# Fitting an antibody Fv to a 4Fe-4S ferredoxin-type domain

The binder covers a largely hydrophobic surface of its target, a 4Fe-4S ferredoxin-type domain-containing protein. A helix presents leucine, phenylalanine and tyrosine side chains, and a nearby strand and loop add further aromatic rings.

Target sequence: MPEETELTYPRVEVDFDLCKGCGLCIVTCPVKCLEISPELNKKSYHPARYKGTGCTGCGLCFYTCPEPGAITVFPKDYKPEE

Starting antibody Fv: VH: QVQLQESGPGLVKPSETLSLTCTVSGGFDPKNPALWGWIRQPPGKGLEWIGSISYVGIAKYNPSLKSRVTISVDTSKNQFSLKMNSMTAADTAVYYCARIQIDFFAGGGPRVSNEFDYWGQGTLVTVSS VL: QSALTQPPSVSGAPGQRVAISCTGSSASIRGRSYFHWYQQLPRTAPKLLIYGNNKRPSGVPDRFSGSQSGTSASLVITGLQPEDEADYFCQSFERSSNYSVFGTGTKVTVL

Predicted starting complex, target first:
Amino acid sequence: MPEETELTYPRVEVDFDLCKGCGLCIVTCPVKCLEISPELNKKSYHPARYKGTGCTGCGLCFYTCPEPGAITVFPKDYKPEE
Amino acid sequence: QVQLQESGPGLVKPSETLSLTCTVSGGFDPKNPALWGWIRQPPGKGLEWIGSISYVGIAKYNPSLKSRVTISVDTSKNQFSLKMNSMTAADTAVYYCARIQIDFFAGGGPRVSNEFDYWGQGTLVTVSS
Amino acid sequence: QSALTQPPSVSGAPGQRVAISCTGSSASIRGRSYFHWYQQLPRTAPKLLIYGNNKRPSGVPDRFSGSQSGTSASLVITGLQPEDEADYFCQSFERSSNYSVFGTGTKVTVL
Repeated sequence: MPEETELTYPRVEVDFDLCKGCGLCIVTCPVKCLEISPELNKKSYHPARYKGTGCTGCGLCFYTCPEPGAITVFPKDYKPEE
Repeated sequence: QVQLQESGPGLVKPSETLSLTCTVSGGFDPKNPALWGWIRQPPGKGLEWIGSISYVGIAKYNPSLKSRVTISVDTSKNQFSLKMNSMTAADTAVYYCARIQIDFFAGGGPRVSNEFDYWGQGTLVTVSS
Repeated sequence: QSALTQPPSVSGAPGQRVAISCTGSSASIRGRSYFHWYQQLPRTAPKLLIYGNNKRPSGVPDRFSGSQSGTSASLVITGLQPEDEADYFCQSFERSSNYSVFGTGTKVTVL
């Protein structure tokens, strides 16, 4: 059986290698659903990551992020490809 | 229903600083956050986005105006404000404040939109000696 | 500064169909942004008419519709009414520069 856990929506994802770890998304999130990853990416930054729960889909993290494409927000009614 | 009201002087002398305030009815809602924007319209002309701000105070600006514009928010007064330095006759316009909704749409992958869904009535600012 | 290009004016008789185009460069549309439309009646603030290319806010009649194809968007008014005489602006958002851009505006005249 696959070990995958079914994803919940809304959610936010951060591109591991595009993020430069500036932390703006973390401070702006009203529900504090983002954190700094302990891992280094290819550019030697600690990127932000989604804690896995709590996102409301509000988009403030997307608005504040200076790296184009680093943050993706998935809405409540998002349906993975079928 | 959100209502926005601009306030500030209608006449500004050349080279001086414009200062406008927008009062947001019911205040800022952290649980349903939006962005708050300033837009201007010279008489008989089109709309120009000046900048926007989040309720936590992170602002973005039109690059053509960025060097002389500051937007700020005061959550205790339910207000956000515009300052624009070095005003000239070309800056004569109706100034609007507006709420900006960030939407994400499903379909092939998430897509983003940024619409101005509520507007103040506007205030005319004339730059004249 | 960049703008989205619209025809300066269009006209139609009551009951007719008019269409307003909104065209940006491929760079300004290359992101995953949508087009929005605003109606501005004389001496009033703009009002959101269409968002997300084709969605109508509550209270907007279904004779207003929007669409996007490639780097262009279109607003269509069917069954044109005298009260539709106004200026219409498109708007889009450029993700890479965090820049909101409005169209040049179209005056709709009802004959």

Numbering is sequential along each chain, and binder residues are labelled heavy or light. Each trial swaps residues in the parent sequence, the best design so far. All structures and outcomes here are computed predictions, plausible but untested by experiment.

## Trial 1: light Asn98Ile

Light Asn98, in CDR-L3, only grazes target Tyr63. Carrying Asn98Ile, the binder is predicted to attach with about equal firmness. The isoleucine finds no lasting partner, so its hydrophobic surface probably goes unused. The parent sequence stays.

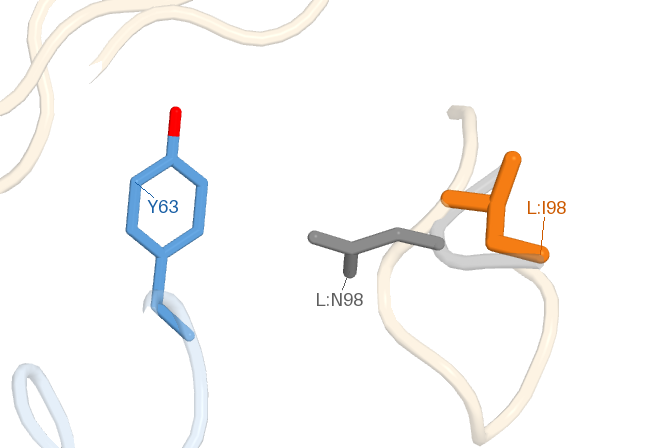
Light Asn98Ile is shown near target Tyr63, with the old side chain gray, the new one orange and the target residue blue. Only one of the repeated predictions is pictured each time, with dashes for its possible hydrogen bonds; the text counts only contacts that most of the models share.

## Trial 2: heavy Lys60Leu

Heavy Lys60, in CDR-H2, lies against target Tyr63 and hydrogen-bonds to it through its own backbone. In the presence of Lys60Leu, predicted binding appears greatly diminished, and the swap is dropped. No reliable pose emerges, but branched leucine may fit beside the ring less well than slender, flexible lysine.

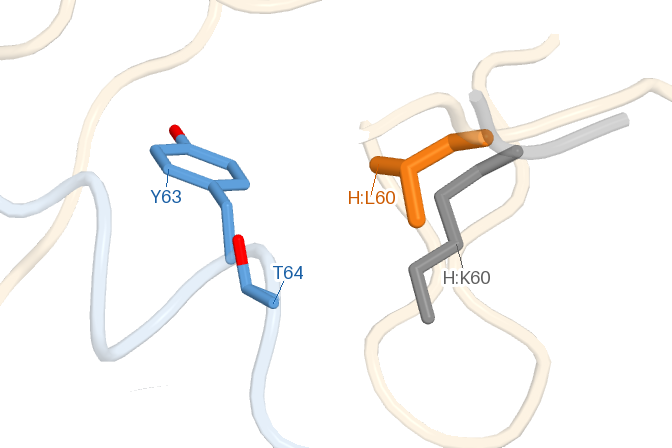
Heavy Lys60Leu is shown with target Tyr63 and Thr64.

## Trial 3: light Phe93Tyr

Light Phe93, in CDR-L3, rests on target Phe62. The Phe93Tyr variant is expected to bind about as well and is not kept. The tyrosine only brushes target Phe62, suggesting that this ring contact contributes little.

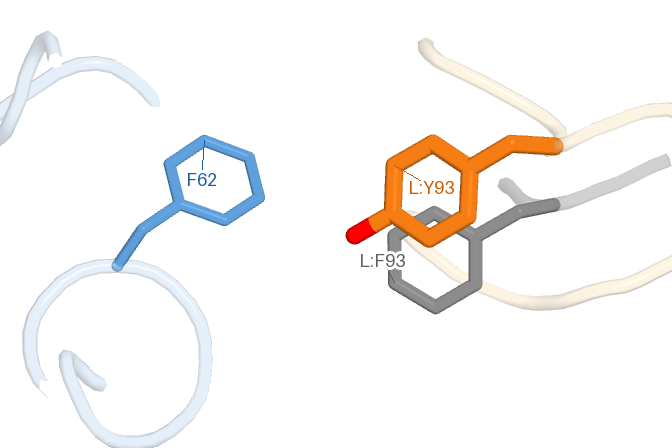
Light Phe93Tyr is shown with target Phe62.

## Trial 4: heavy Ala106Leu

Heavy Ala106, in CDR-H3, sits against target Asp77 and Tyr78. Checked in silico, Ala106Leu looks like a downgrade and is discarded. The variant cannot be placed with confidence; leucine may be too bulky beside this target loop.

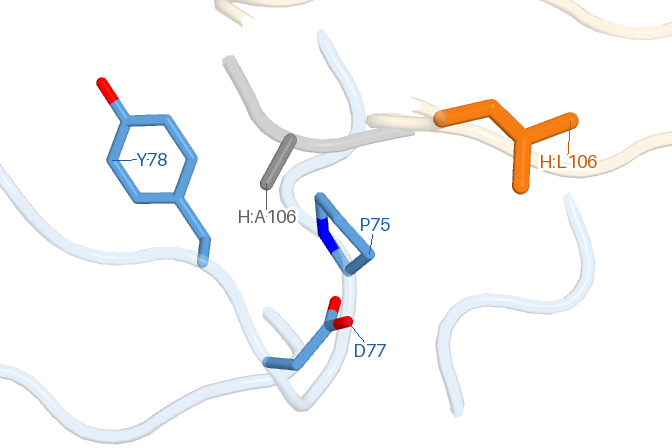
Heavy Ala106Leu is laid onto the earlier pose beside target Pro75, Asp77 and Tyr78.

## Trial 5: heavy Phe104Tyr/Pro110Ile

In CDR-H3, heavy Phe104 contacts target Gly59, Phe62, Val73 and Pro75, while heavy Pro110 meets target Thr72, Phe74 and Tyr78. Carrying both swaps, the binder is predicted to attach less firmly, so the parent sequence stands. The pose is uncertain, and this trial cannot separate the added hydroxyl from the loss of proline's rigidity.

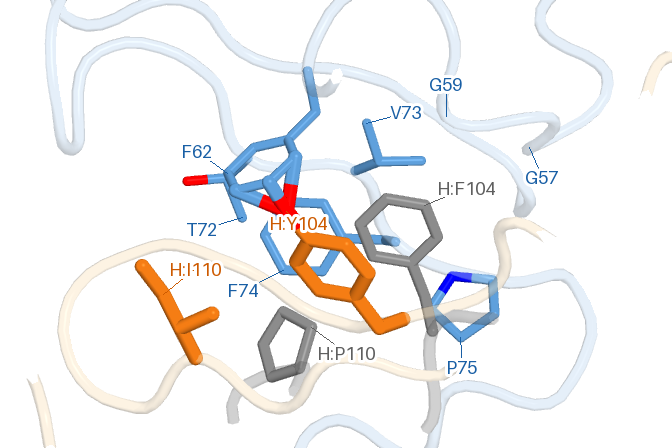
Heavy Phe104Tyr/Pro110Ile is shown with target residues including Gly59, Phe62, Val73 and Phe74.

## Trial 6: heavy Leu35Thr

Heavy Leu35, in CDR-H1, presses against target Tyr63. With Leu35Thr present, modelled binding appears sharply diminished, and the swap is rejected. There is no dependable pose, but the shorter, more polar threonine probably covers the ring poorly.

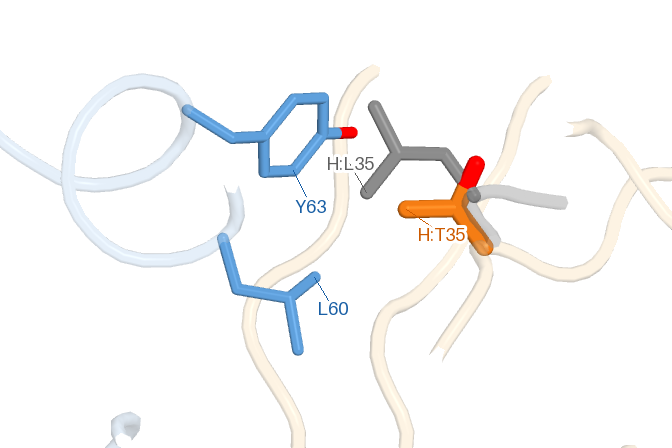
Heavy Leu35Thr is shown with target Leu60 and Tyr63.

## Trial 7: light Ser96Ile

Light Ser96, in CDR-L3, just reaches target Pro68. The Ser96Ile variant is predicted to bind about as well and is not adopted. Isoleucine makes no stable contact, and light Phe93 loses its packing against target Phe62, again suggesting a minor role for that contact.

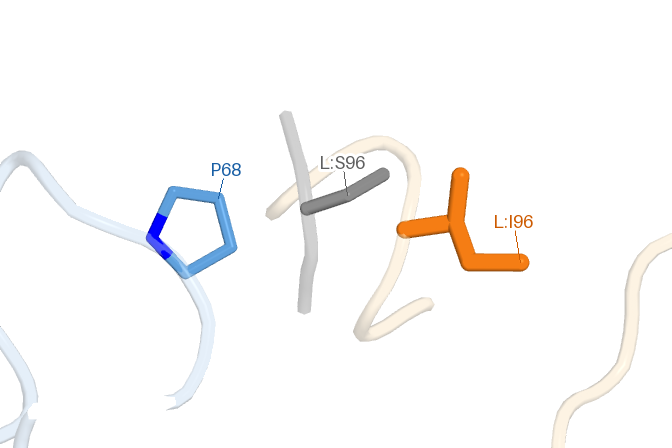
Light Ser96Ile is shown with target Pro68.

## Trial 8: heavy Pro33Met/Leu35Arg

In CDR-H1, heavy Pro33 touches target Cys58 and Leu60, and heavy Leu35 touches target Tyr63. By computation, the pair looks like a major downgrade and is dropped. No trustworthy pose results. Burying arginine's charge could be costly, as could loosening the loop by removing proline.

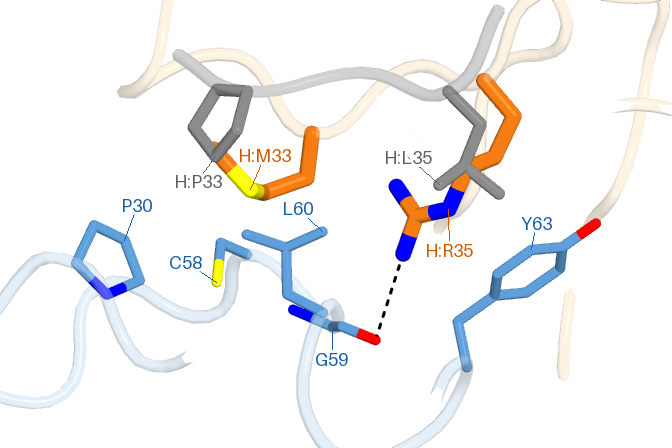
Heavy Pro33Met/Leu35Arg is shown with target Pro30, Cys58, Gly59, Leu60 and Tyr63.

## Trial 9: heavy Phe105Gly

Heavy Phe105, in CDR-H3, skims target Pro75. Carrying Phe105Gly, the binder is expected to hold about as firmly, and the parent sequence stays. Glycine skims the same residue. Heavy Ile102 gains contact with target Leu60, and heavy Ala106 forms a backbone hydrogen bond with target Lys79, but packing against target Phe74 and Tyr78 is lost. These changes may cancel.

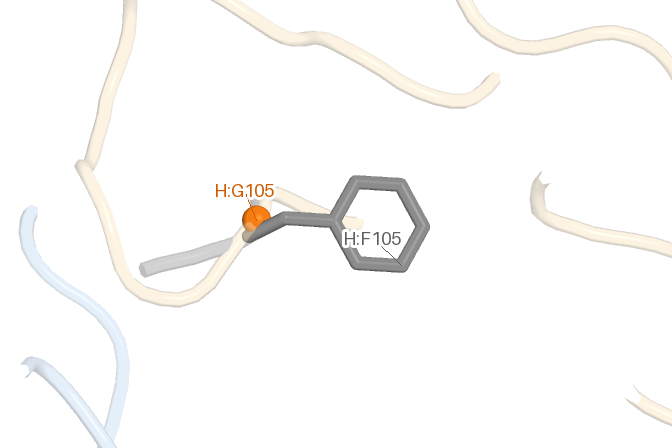
Heavy Phe105Gly is shown with no target residue close enough to draw.

## Trial 10: heavy Pro30Leu/Ile58Val

Heavy Pro30, in CDR-H1, grazes the target's own Pro30. Heavy Ile58, in CDR-H2, contacts target Tyr63 and Thr64, its backbone hydrogen-bonding to the tyrosine. In the presence of both swaps, predicted binding appears enhanced, and this variant becomes the parent sequence.

The leucine has no steady partner, while the valine keeps both interactions with target Tyr63. Heavy Tyr55 gains a hydrogen bond to the backbone of target Thr28, heavy Ile102 replaces heavy Pro33 against target Leu60, and light Phe93 loses its packing against target Phe62. The loops may settle more favorably, though neither swap can be credited alone.

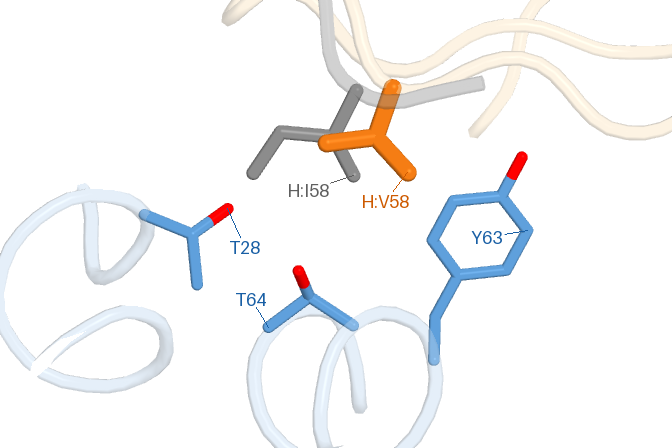
Heavy Ile58Val is shown with target Thr28, Tyr63 and Thr64.

## Trial 11: heavy Asn114Met

Heavy Asn114, in CDR-H3, has no lasting contact with the target. The Asn114Met variant is predicted to bind better and is carried forward. Methionine reaches target Phe62, where a longer, flexible, nonpolar side chain probably suits the ring better than a short amide.

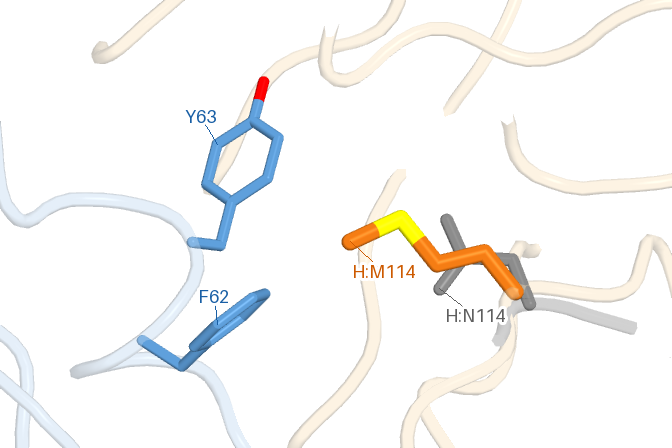
Heavy Asn114Met is shown with target Phe62 and Tyr63.

## Trial 12: heavy Ala34Ile/Lys60Tyr

Heavy Ala34, in CDR-H1, brushes target Leu60, while heavy Lys60 lies along target Tyr63 and hydrogen-bonds to that residue's backbone. Checked in silico, the pair looks like a severe downgrade and is discarded. The pose is unreliable. Losing lysine may be responsible, in keeping with trial 2, but the larger isoleucine could also crowd its loop.

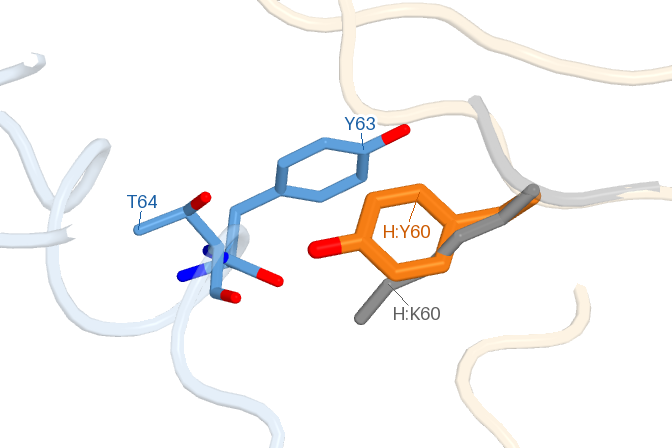
Heavy Lys60Tyr is laid onto the earlier pose beside target Tyr63 and Thr64.

## Trial 13: heavy Ser54Ile/Val56Pro

In CDR-H2, heavy Ser54 touches target Tyr63 and heavy Val56 touches target Thr28. Carrying Ser54Ile/Val56Pro, the binder is predicted to attach less firmly, so neither swap is kept.

Isoleucine contacts target Thr28, Tyr63 and Thr64, and proline meets target Val27. However, heavy Ser52 loses its hydrogen bonds to target Tyr63, and heavy Pro33 leaves target Cys58. The added packing apparently fails to repay these losses.

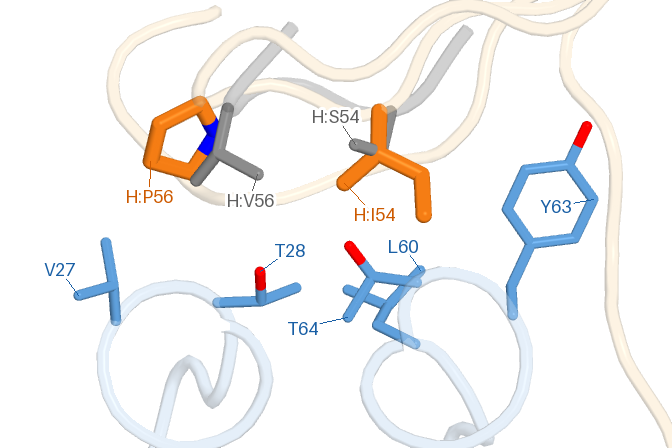
Heavy Ser54Ile/Val56Pro is shown with target Val27, Thr28, Leu60, Tyr63 and Thr64.

## Trial 14: heavy Ala34Val/Ile102Pro

Heavy Ala34 lightly touches target Leu60, and heavy Ile102, in CDR-H3, covers target Gly59 and Leu60. With both swaps present, computed binding appears greatly diminished, and the parent sequence stands. No convincing pose is found. Proline may distort CDR-H3, or the branched valine may crowd CDR-H1.

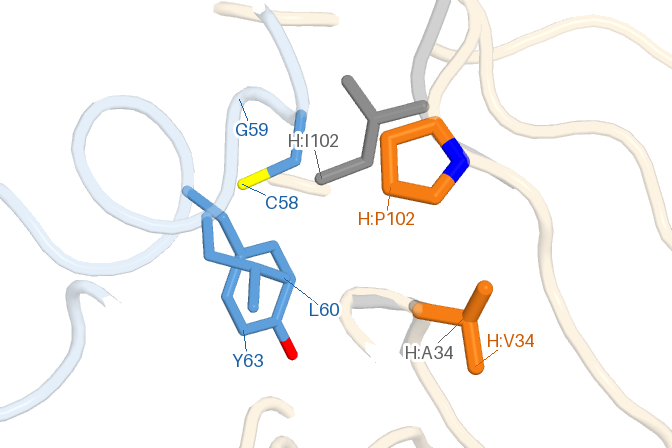
Heavy Ala34Val/Ile102Pro is shown with target Cys58, Gly59, Leu60 and Tyr63.

## Trial 15: heavy Phe104Tyr

Heavy Phe104 nestles among target Gly59, Phe62, Val73 and Pro75. The Phe104Tyr variant is predicted to bind far worse and is rejected. Tyrosine keeps the other contacts but loses target Phe62, as does heavy Met114, and heavy Ala106 leaves target Asp77. This nonpolar site probably accommodates a hydroxyl poorly.

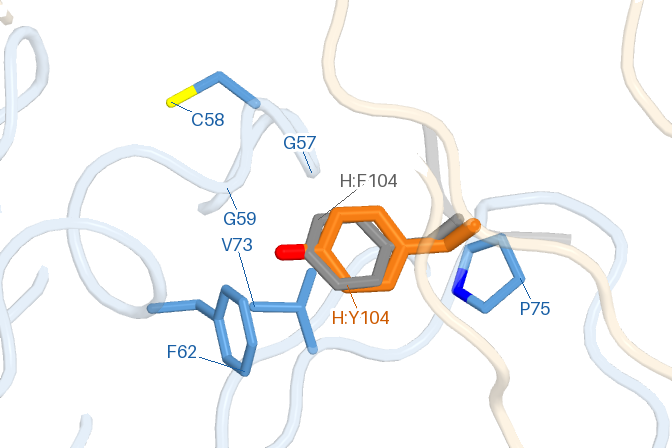
Heavy Phe104Tyr is shown with target residues including Gly59, Phe62, Val73 and Pro75.

## Trial 16: heavy Pro110Ile

In the current parent sequence, heavy Pro110 no longer touches the target consistently. Assessed by computation, Pro110Ile looks like an upgrade and is kept. Isoleucine lies against target Phe74, Pro75 and Tyr78, and heavy Tyr55 gains a hydrogen bond to the backbone of target Val27. The branched hydrocarbon likely suits this patch of rings. Together with trial 15, this points to heavy Phe104Tyr as the liability in trial 5, although the parent sequences differ.

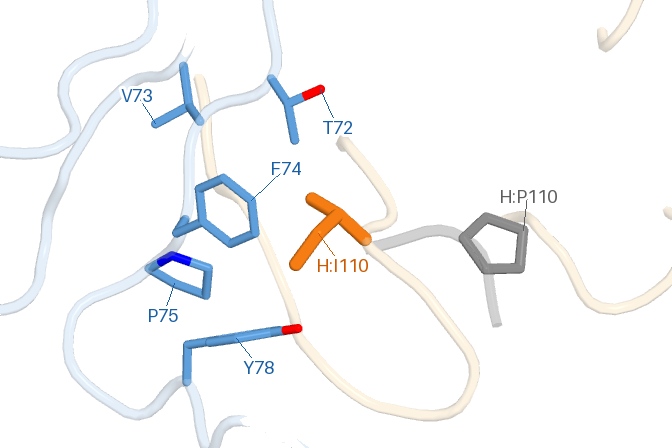
Heavy Pro110Ile is shown with target Thr72, Val73, Phe74, Pro75 and Tyr78, the old binder laid onto the new pose.

## What the target asks of a binder

The best design carries heavy Pro30Leu/Ile58Val/Pro110Ile/Asn114Met. It is predicted to bind far better than the start, with moderate confidence in its modelled interface.

Final sequence: VH: QVQLQESGPGLVKPSETLSLTCTVSGGFDLKNPALWGWIRQPPGKGLEWIGSISYVGVAKYNPSLKSRVTISVDTSKNQFSLKMNSMTAADTAVYYCARIQIDFFAGGGIRVSMEFDYWGQGTLVTVSS VL: QSALTQPPSVSGAPGQRVAISCTGSSASIRGRSYFHWYQQLPRTAPKLLIYGNNKRPSGVPDRFSGSQSGTSASLVITGLQPEDEADYFCQSFERSSNYSVFGTGTKVTVL

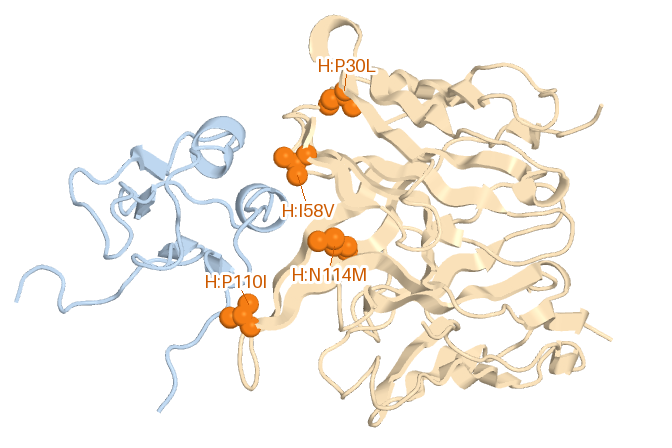
The final complex shows the target in pale blue, the binder in pale orange and the changed side chains as orange spheres.

The predictions favor an interface carried by the heavy chain. Around target Tyr63, they favor hydrophobic heavy Leu35, long and flexible heavy Lys60, and backbone hydrogen bonds from heavy Ser52, Val58 and Lys60. Nearby, heavy Tyr55 bonds to the backbone of target Val27 and Thr28.

In CDR-H3, they favor nonpolar side chains: heavy Ile102 over target Gly59 and Leu60, heavy Phe104 beside target Phe62, and heavy Ile110 against target Phe74 and Tyr78. Heavy Met114 is also favored, although its contact with target Phe62 is not evident in the final model.

They disfavor a hydroxyl on heavy Phe104, leucine in place of small heavy Ala106, polar replacements for heavy Leu35, and loss of heavy Lys60. The swaps tried in the light chain make little predicted difference.